# Changing an antibody Fv against a PqqD family protein

The target was an HPr-rel-A system PqqD family protein from Pseudomonadota.

Target sequence: MALPRFSALPASALKRVSLGGLEAIYHVPSGITHLLAEPVPDLLDALAQLPPGESVTPAQVLALVAERFDIVGDEPGEAPEAVVAERLAELGALGLVVIARDA

Starting Fv, with heavy (HC) and light (LC) chains each numbered sequentially: VH: QVQLVESGGGSVQPGRSLRLSCEASGFDFEYSLMHWVRQPPGKGLEWVSSITPSGGNTAYADSVKGRFTISRDNARNSLYLQMNSLRLEDTAFYYCAKLERQIISGYYSFDYWGQGTLVTVSS VL: QSVLTQPPSASGTPGQRVTISCSGSSSNIDLEDVYWYQQLPGTAPKLLIYRDDERPSGVPDRFSGSRSGTSASLAISGLRSEDEADYYCAAFDKSNFLKVVFGTGTKVTVL

All structures and outcomes here were computed, and none was measured experimentally.

## Round 1: HC L to R at position 33, G to I at position 106; LC F to H at position 97

This variant was expected to be a much weaker binder. Originally, HC L33 in CDR-H1 grazed target E67, HC G106 in CDR-H3 made a backbone hydrogen bond with target V72, and LC F97 in CDR-L3 rested against target E67 and R68. The variant could not be placed reliably, so its contacts and the change responsible stayed unknown.

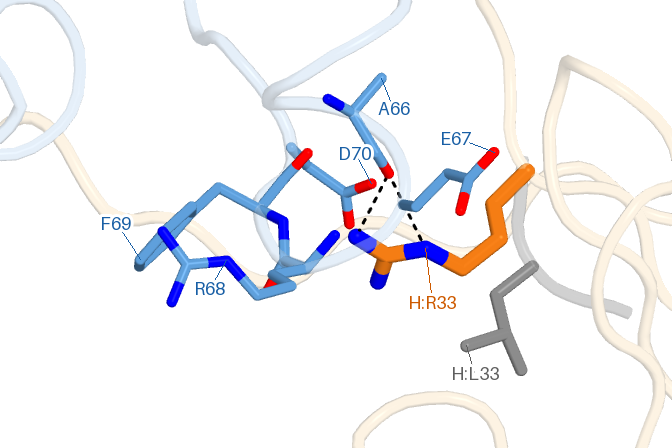
HC L to R at position 33 near target A66 to D70, with the old side chain gray, the new one orange and target residues blue. These views use one predicted model apiece and draw its polar contacts as dashes; the text counts only contacts that most of the models share.

## Round 2: HC T to A at position 52, Y to W at position 108; LC F to I at position 97

The calculation strongly disfavored this set and gave no dependable complex. HC T52 in CDR-H2 had hydrogen-bonded to target E67, which an alanine side chain cannot do. HC Y108 in CDR-H3 had lain against target V72, E75 and P76. The missing hydroxyl, the bulkier tryptophan or the loss of the LC F97 ring could each have contributed.

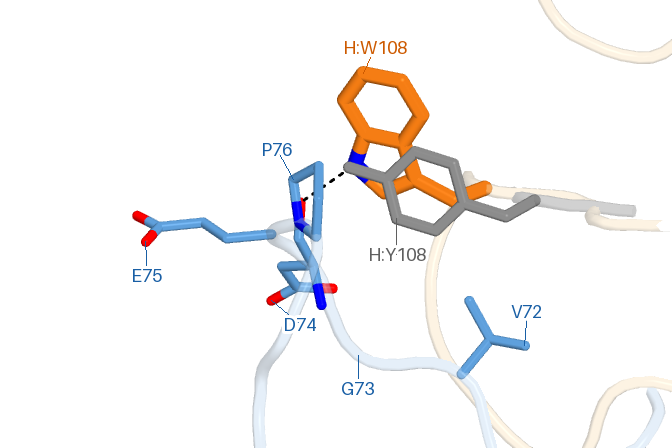
HC Y to W at position 108 beside target V72 to P76.

## Round 3: HC I to V at position 103

This CDR-H3 change was predicted to strengthen binding and entered the parent sequence. Isoleucine had leaned on target V72, whereas valine sat against target D70. The backbone hydrogen bonding to target V72 passed from HC I104 and G106 to HC S105, while HC I104 reached target E38 and HC S105 reached target P39. The smaller, still beta-branched side chain probably let the loop settle differently.

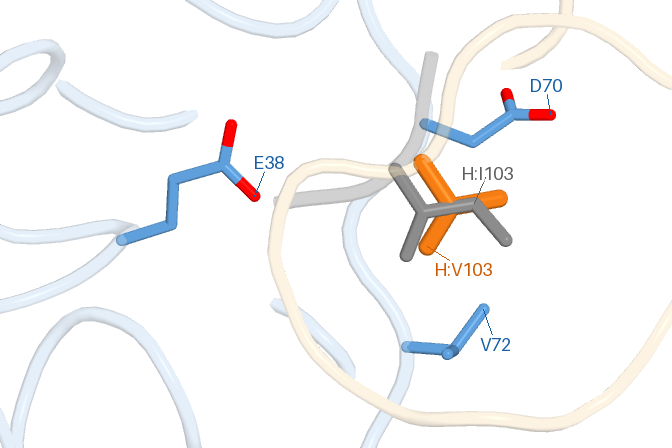
HC I to V at position 103 with target E38, D70 and V72.

## Round 4: HC T to S at position 52, S to Q at position 54, R to K at position 101

The modelled interface deteriorated sharply, leaving no trustworthy pose. HC T52 and S54 had both hydrogen-bonded to target E67. HC R101 in CDR-H3 had formed a salt bridge with target D70 and hydrogen bonds to the target backbone from A66 to F69. Lysine keeps the charge but lacks arginine's spread of hydrogen-bond donors, a plausible cost that this round did not isolate.

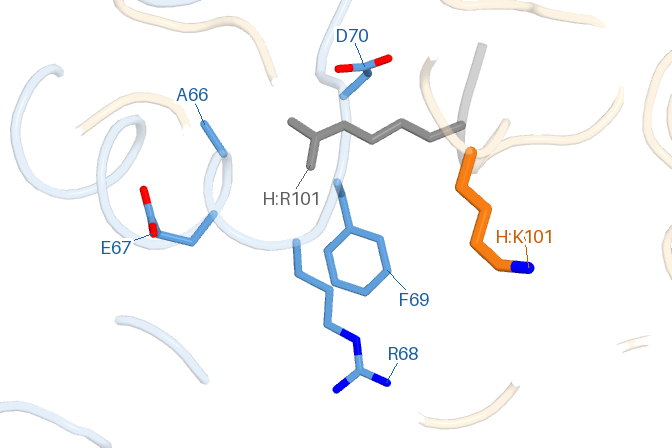
HC R to K at position 101, overlaid on the parent pose beside target A66 to D70.

## Round 5: HC Y to F at position 31, S to D at position 105, Y to R at position 107, Y to V at position 108

Together these were computed to be highly unfavorable. HC Y31 in CDR-H1 had covered target helix residues L62, A63 and A66. HC S105 had met target P39 and V72, HC Y107 had skimmed target V72 and G73, and HC Y108 had contacted target E75 and P76. No reliable structure emerged, so repulsion between the new aspartate and this acidic surface remained only a guess.

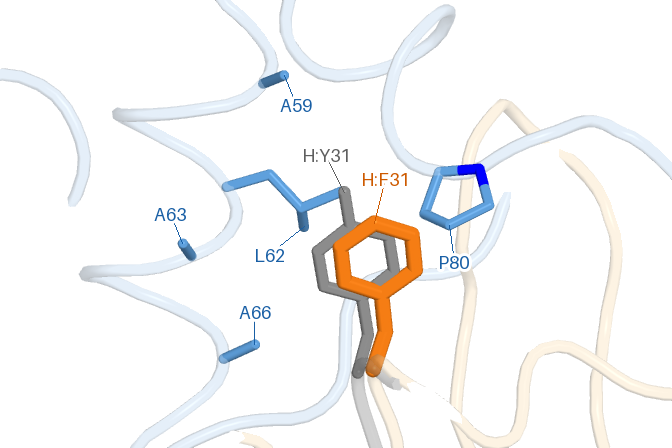
HC Y to F at position 31, overlaid on the parent pose near target L62, A63 and A66.

## Round 6: HC Y to F at position 31, R to Q at position 101, Q to S at position 102, Y to R at position 108

Binding was predicted to weaken greatly, and the Fv found no convincing placement. Neutral glutamine could not replace the HC R101 salt bridge. HC Q102 had touched target F69 and paired with the target D70 backbone, and serine offered less packing surface. Both interface tyrosines changed too, so the cause was unresolved.

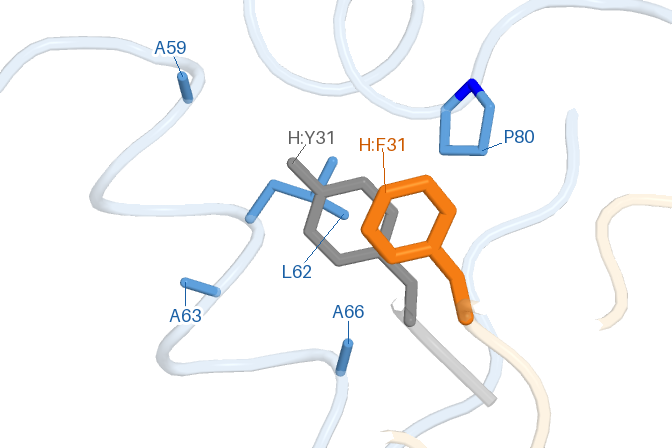
HC Y to F at position 31 with target A59, L62, A63, A66 and P80.

## Round 7: HC I to P at position 104

Proline was heavily disfavored by the calculation. HC I104 had nestled among target E38, P39, D42, V65, F69 and I71, with a backbone hydrogen bond to target D70. Proline, which has no backbone NH, kept only the target E38 contact. HC R101 also lost its bonds to the target E67 and F69 backbone, suggesting that the disturbance spread along this version of CDR-H3.

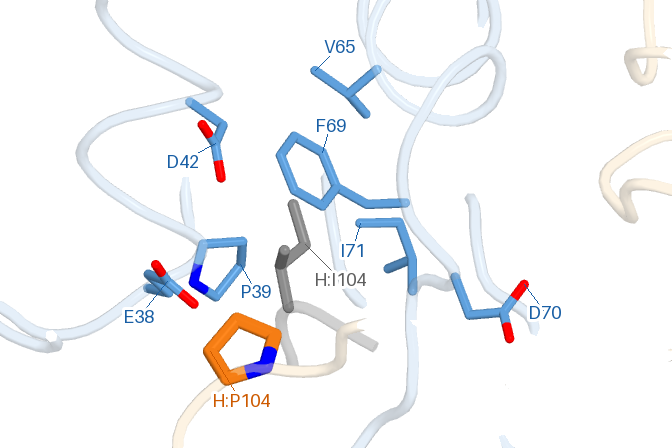
HC I to P at position 104 among target E38, P39, D42, V65 and F69 to I71.

## Round 8: HC Y to G at position 107

Predicted binding was essentially unchanged, and the parent sequence was kept. Tyrosine had only brushed target V72 and G73, and glycine still brushed V72, so the ring apparently contributed little. Elsewhere, gains such as a hydrogen bond from HC S105 to target R87 may have offset lost packing on target E38, P39 and D42.

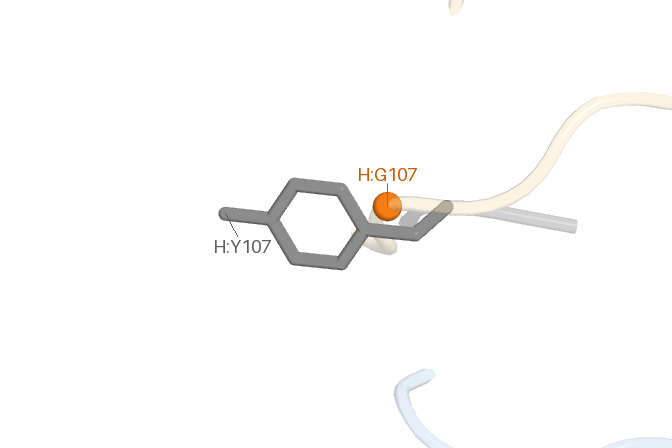
HC Y to G at position 107, with no target residue near enough to draw.

## Round 9: HC R to I at position 101, V to P at position 103, G to A at position 106

A far weaker binder was expected from this combination, which yielded no credible complex. Isoleucine could supply none of the polar side-chain contacts of HC R101. HC V103 had rested on target D70 and HC G106 had lightly touched target V72 to D74, and their more restrictive replacements may also have distorted the loop.

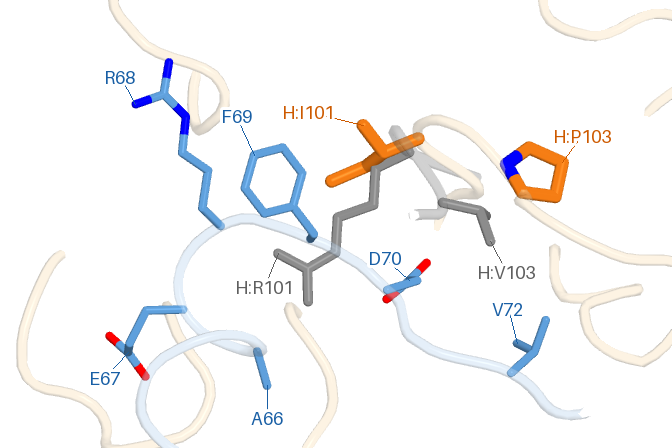
HC R to I at position 101 and V to P at position 103, overlaid on the parent pose by target A66 to D70 and V72.

## Round 10: HC S to G at position 105, F to N at position 110; LC N to D at position 96

The modelled interface improved, and all three changes were carried forward. HC G105 gave up serine's contact with target P39 and its backbone bond to target V72. HC N110 in CDR-H3 lost phenylalanine's packing on target V72, and LC position 96 in CDR-L3 made no lasting contact either way.

These direct contacts did not explain the gain. However, HC I104 and G106 recovered their backbone bonds to target V72, and HC I104 traded target E38 and D42 for L43. Glycine's flexibility may have allowed this, though no change was tested alone.

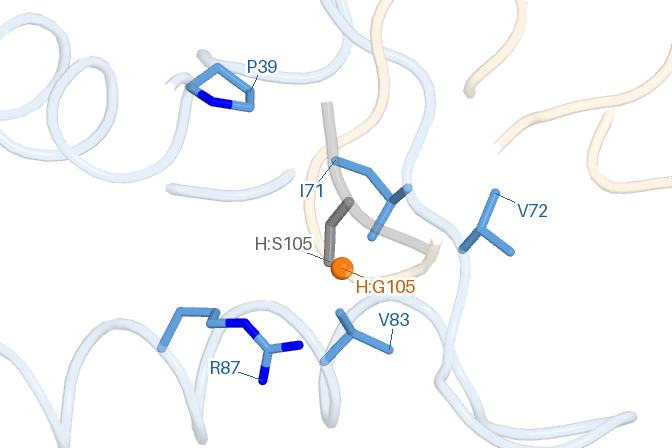
HC S to G at position 105 near target P39, I71, V72, V83 and R87.

## Round 11: HC S to V at position 54, R to F at position 101; LC F to S at position 97

These changes were computed to be very unfavorable, with no reliable binding geometry. Valine removed the HC S54 hydroxyl that had bonded to target E67, and phenylalanine could not form the salt bridge to target D70. Serine removed the LC ring that had lain on target E67 and R68. Any of these losses could have mattered.

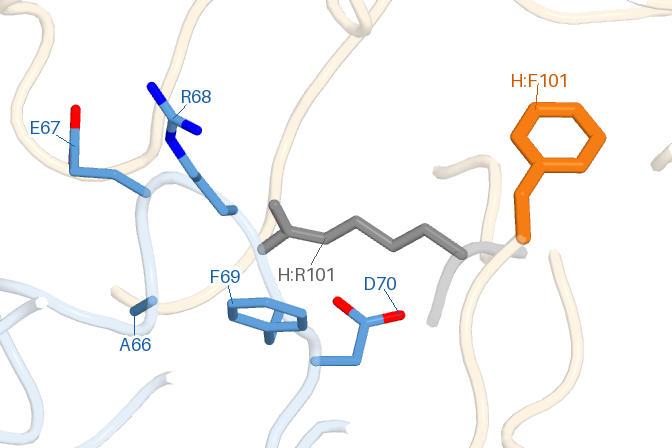
HC R to F at position 101, overlaid on the parent pose against target A66 to D70.

## Round 12: HC I to P at position 104

On the updated parent sequence, proline was predicted to weaken binding and was not kept. Isoleucine's packing on target L43, V65, F69 and I71 and its backbone bonds to target D70 and V72 gave way to contact with target E38 alone. The pose shifted, and HC R101 lost its bonds to the target A66 and E67 backbone. New contacts, including HC L33 against target R68, apparently did not compensate.

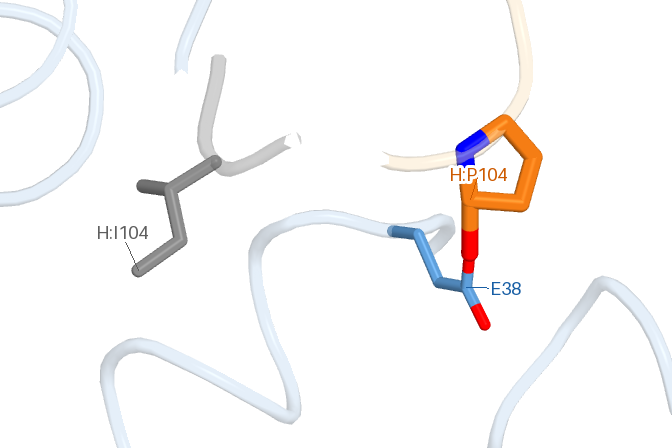
HC I to P at position 104 beside target E38, with the parent Fv overlaid on the new pose.

## Round 13: HC L to K at position 99, R to M at position 101, Y to L at position 108

The calculation disfavored this CDR-H3 variant by a wide margin and could not position it with confidence. HC L99 and Y108 had only glancing contact with target D70 and V72, respectively. That left methionine as the likeliest cause, since it is long like arginine but lacks the charge and donors.

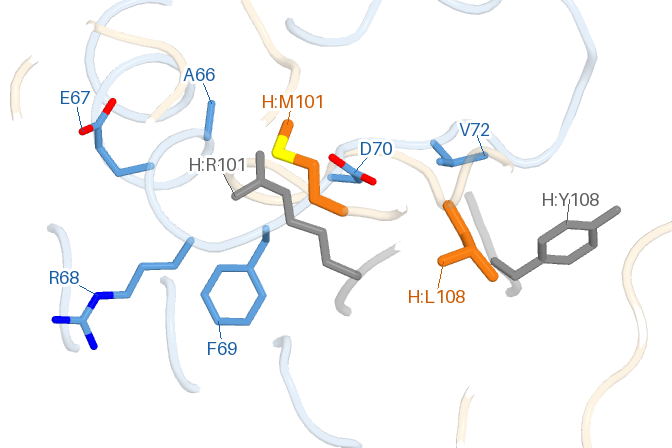
HC R to M at position 101 and Y to L at position 108, overlaid on the parent pose near target A66 to D70 and V72.

## Round 14: HC R to S at position 101

This change alone was predicted to weaken binding severely. Serine hydrogen-bonded to target D70 but lost the salt bridge, the packing on target R68 to D70 and the bonds to the target A66 to F69 backbone. New contacts between HC Y108 and target E75 did not rescue it. Arginine probably suited this spot because it could cap the exposed carbonyls at the helix end while pairing with the nearby carboxylate.

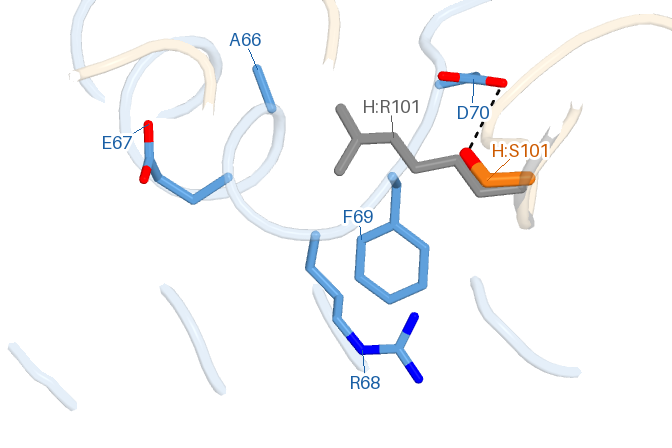
HC R to S at position 101 with target A66 to D70.

## Round 15: HC E to Q at position 30, Q to R at position 102, I to P at position 104; LC D to G at position 30

This set was favored by the calculation and was kept. HC Q102 had touched target P39 and F69. Arginine retained the F69 contact and the backbone bond to target D70, and added salt bridges to target E38 and D42. HC P104 lost isoleucine's backbone bonds but now lay against target E38, P39, D42 and F69. HC G105 and N110 gained hydrogen bonds to target E38 and D70, respectively, although HC R101 lost those to the target E67 and R68 backbone.

Position 30 made no persistent contact in either CDR-H1 or CDR-L1, but removing those carboxylates may have eased repulsion from the acidic target. Since proline alone had twice been disfavored, its acceptance probably depended on the accompanying changes, perhaps through the new salt bridges.

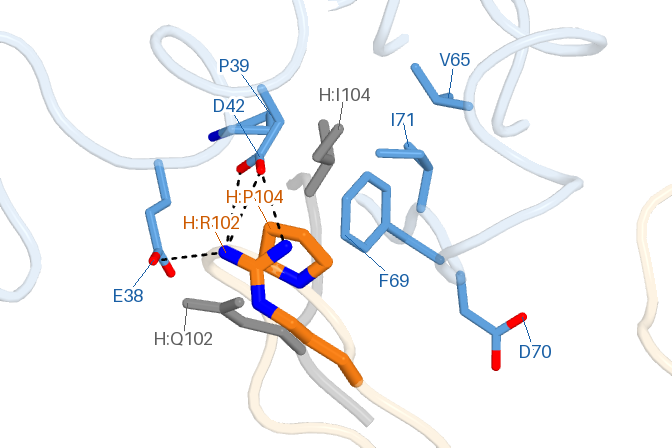
HC Q to R at position 102 and I to P at position 104 with target E38, P39, D42 and F69.

## The resulting design and what the target favored

The round 15 design was the best overall and was expected to be a much stronger binder than the starting Fv. It combined the changes from rounds 3, 10 and 15.

Final sequence: VH: QVQLVESGGGSVQPGRSLRLSCEASGFDFQYSLMHWVRQPPGKGLEWVSSITPSGGNTAYADSVKGRFTISRDNARNSLYLQMNSLRLEDTAFYYCAKLERRVPGGYYSNDYWGQGTLVTVSS VL: QSVLTQPPSASGTPGQRVTISCSGSSSNIGLEDVYWYQQLPGTAPKLLIYRDDERPSGVPDRFSGSRSGTSASLAISGLRSEDEADYYCAAFDKSDFLKVVFGTGTKVTVL

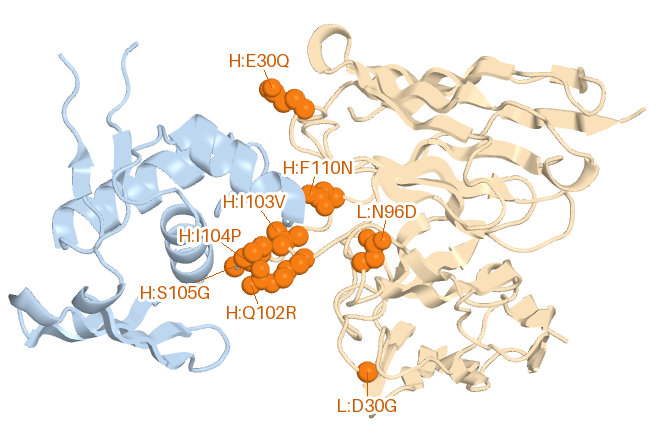
The final complex, with the target pale blue, the Fv pale orange and side chains that differ from the start as orange spheres.

The predictions most clearly favored arginine at HC 101, facing the target helix end and D70, which also paired with HC K98. Every variant lacking that arginine fared far worse, although only serine was tested alone. They also favored valine over isoleucine at HC 103 and, within combinations, glycine at HC 105 and arginine at HC 102 facing target E38 and D42. HC 107 needed no ring.

Around that loop, the favored models kept small hydroxyl side chains at HC 52 and 54 for target E67, and aromatics at HC 31, HC 108 and LC 97 for packing. These were changed only in groups, so their individual importance remained uncertain. The predictions argued against stripping polar partners from target E67 and D70, and against replacing the hydrophobic HC I104 with proline on its own.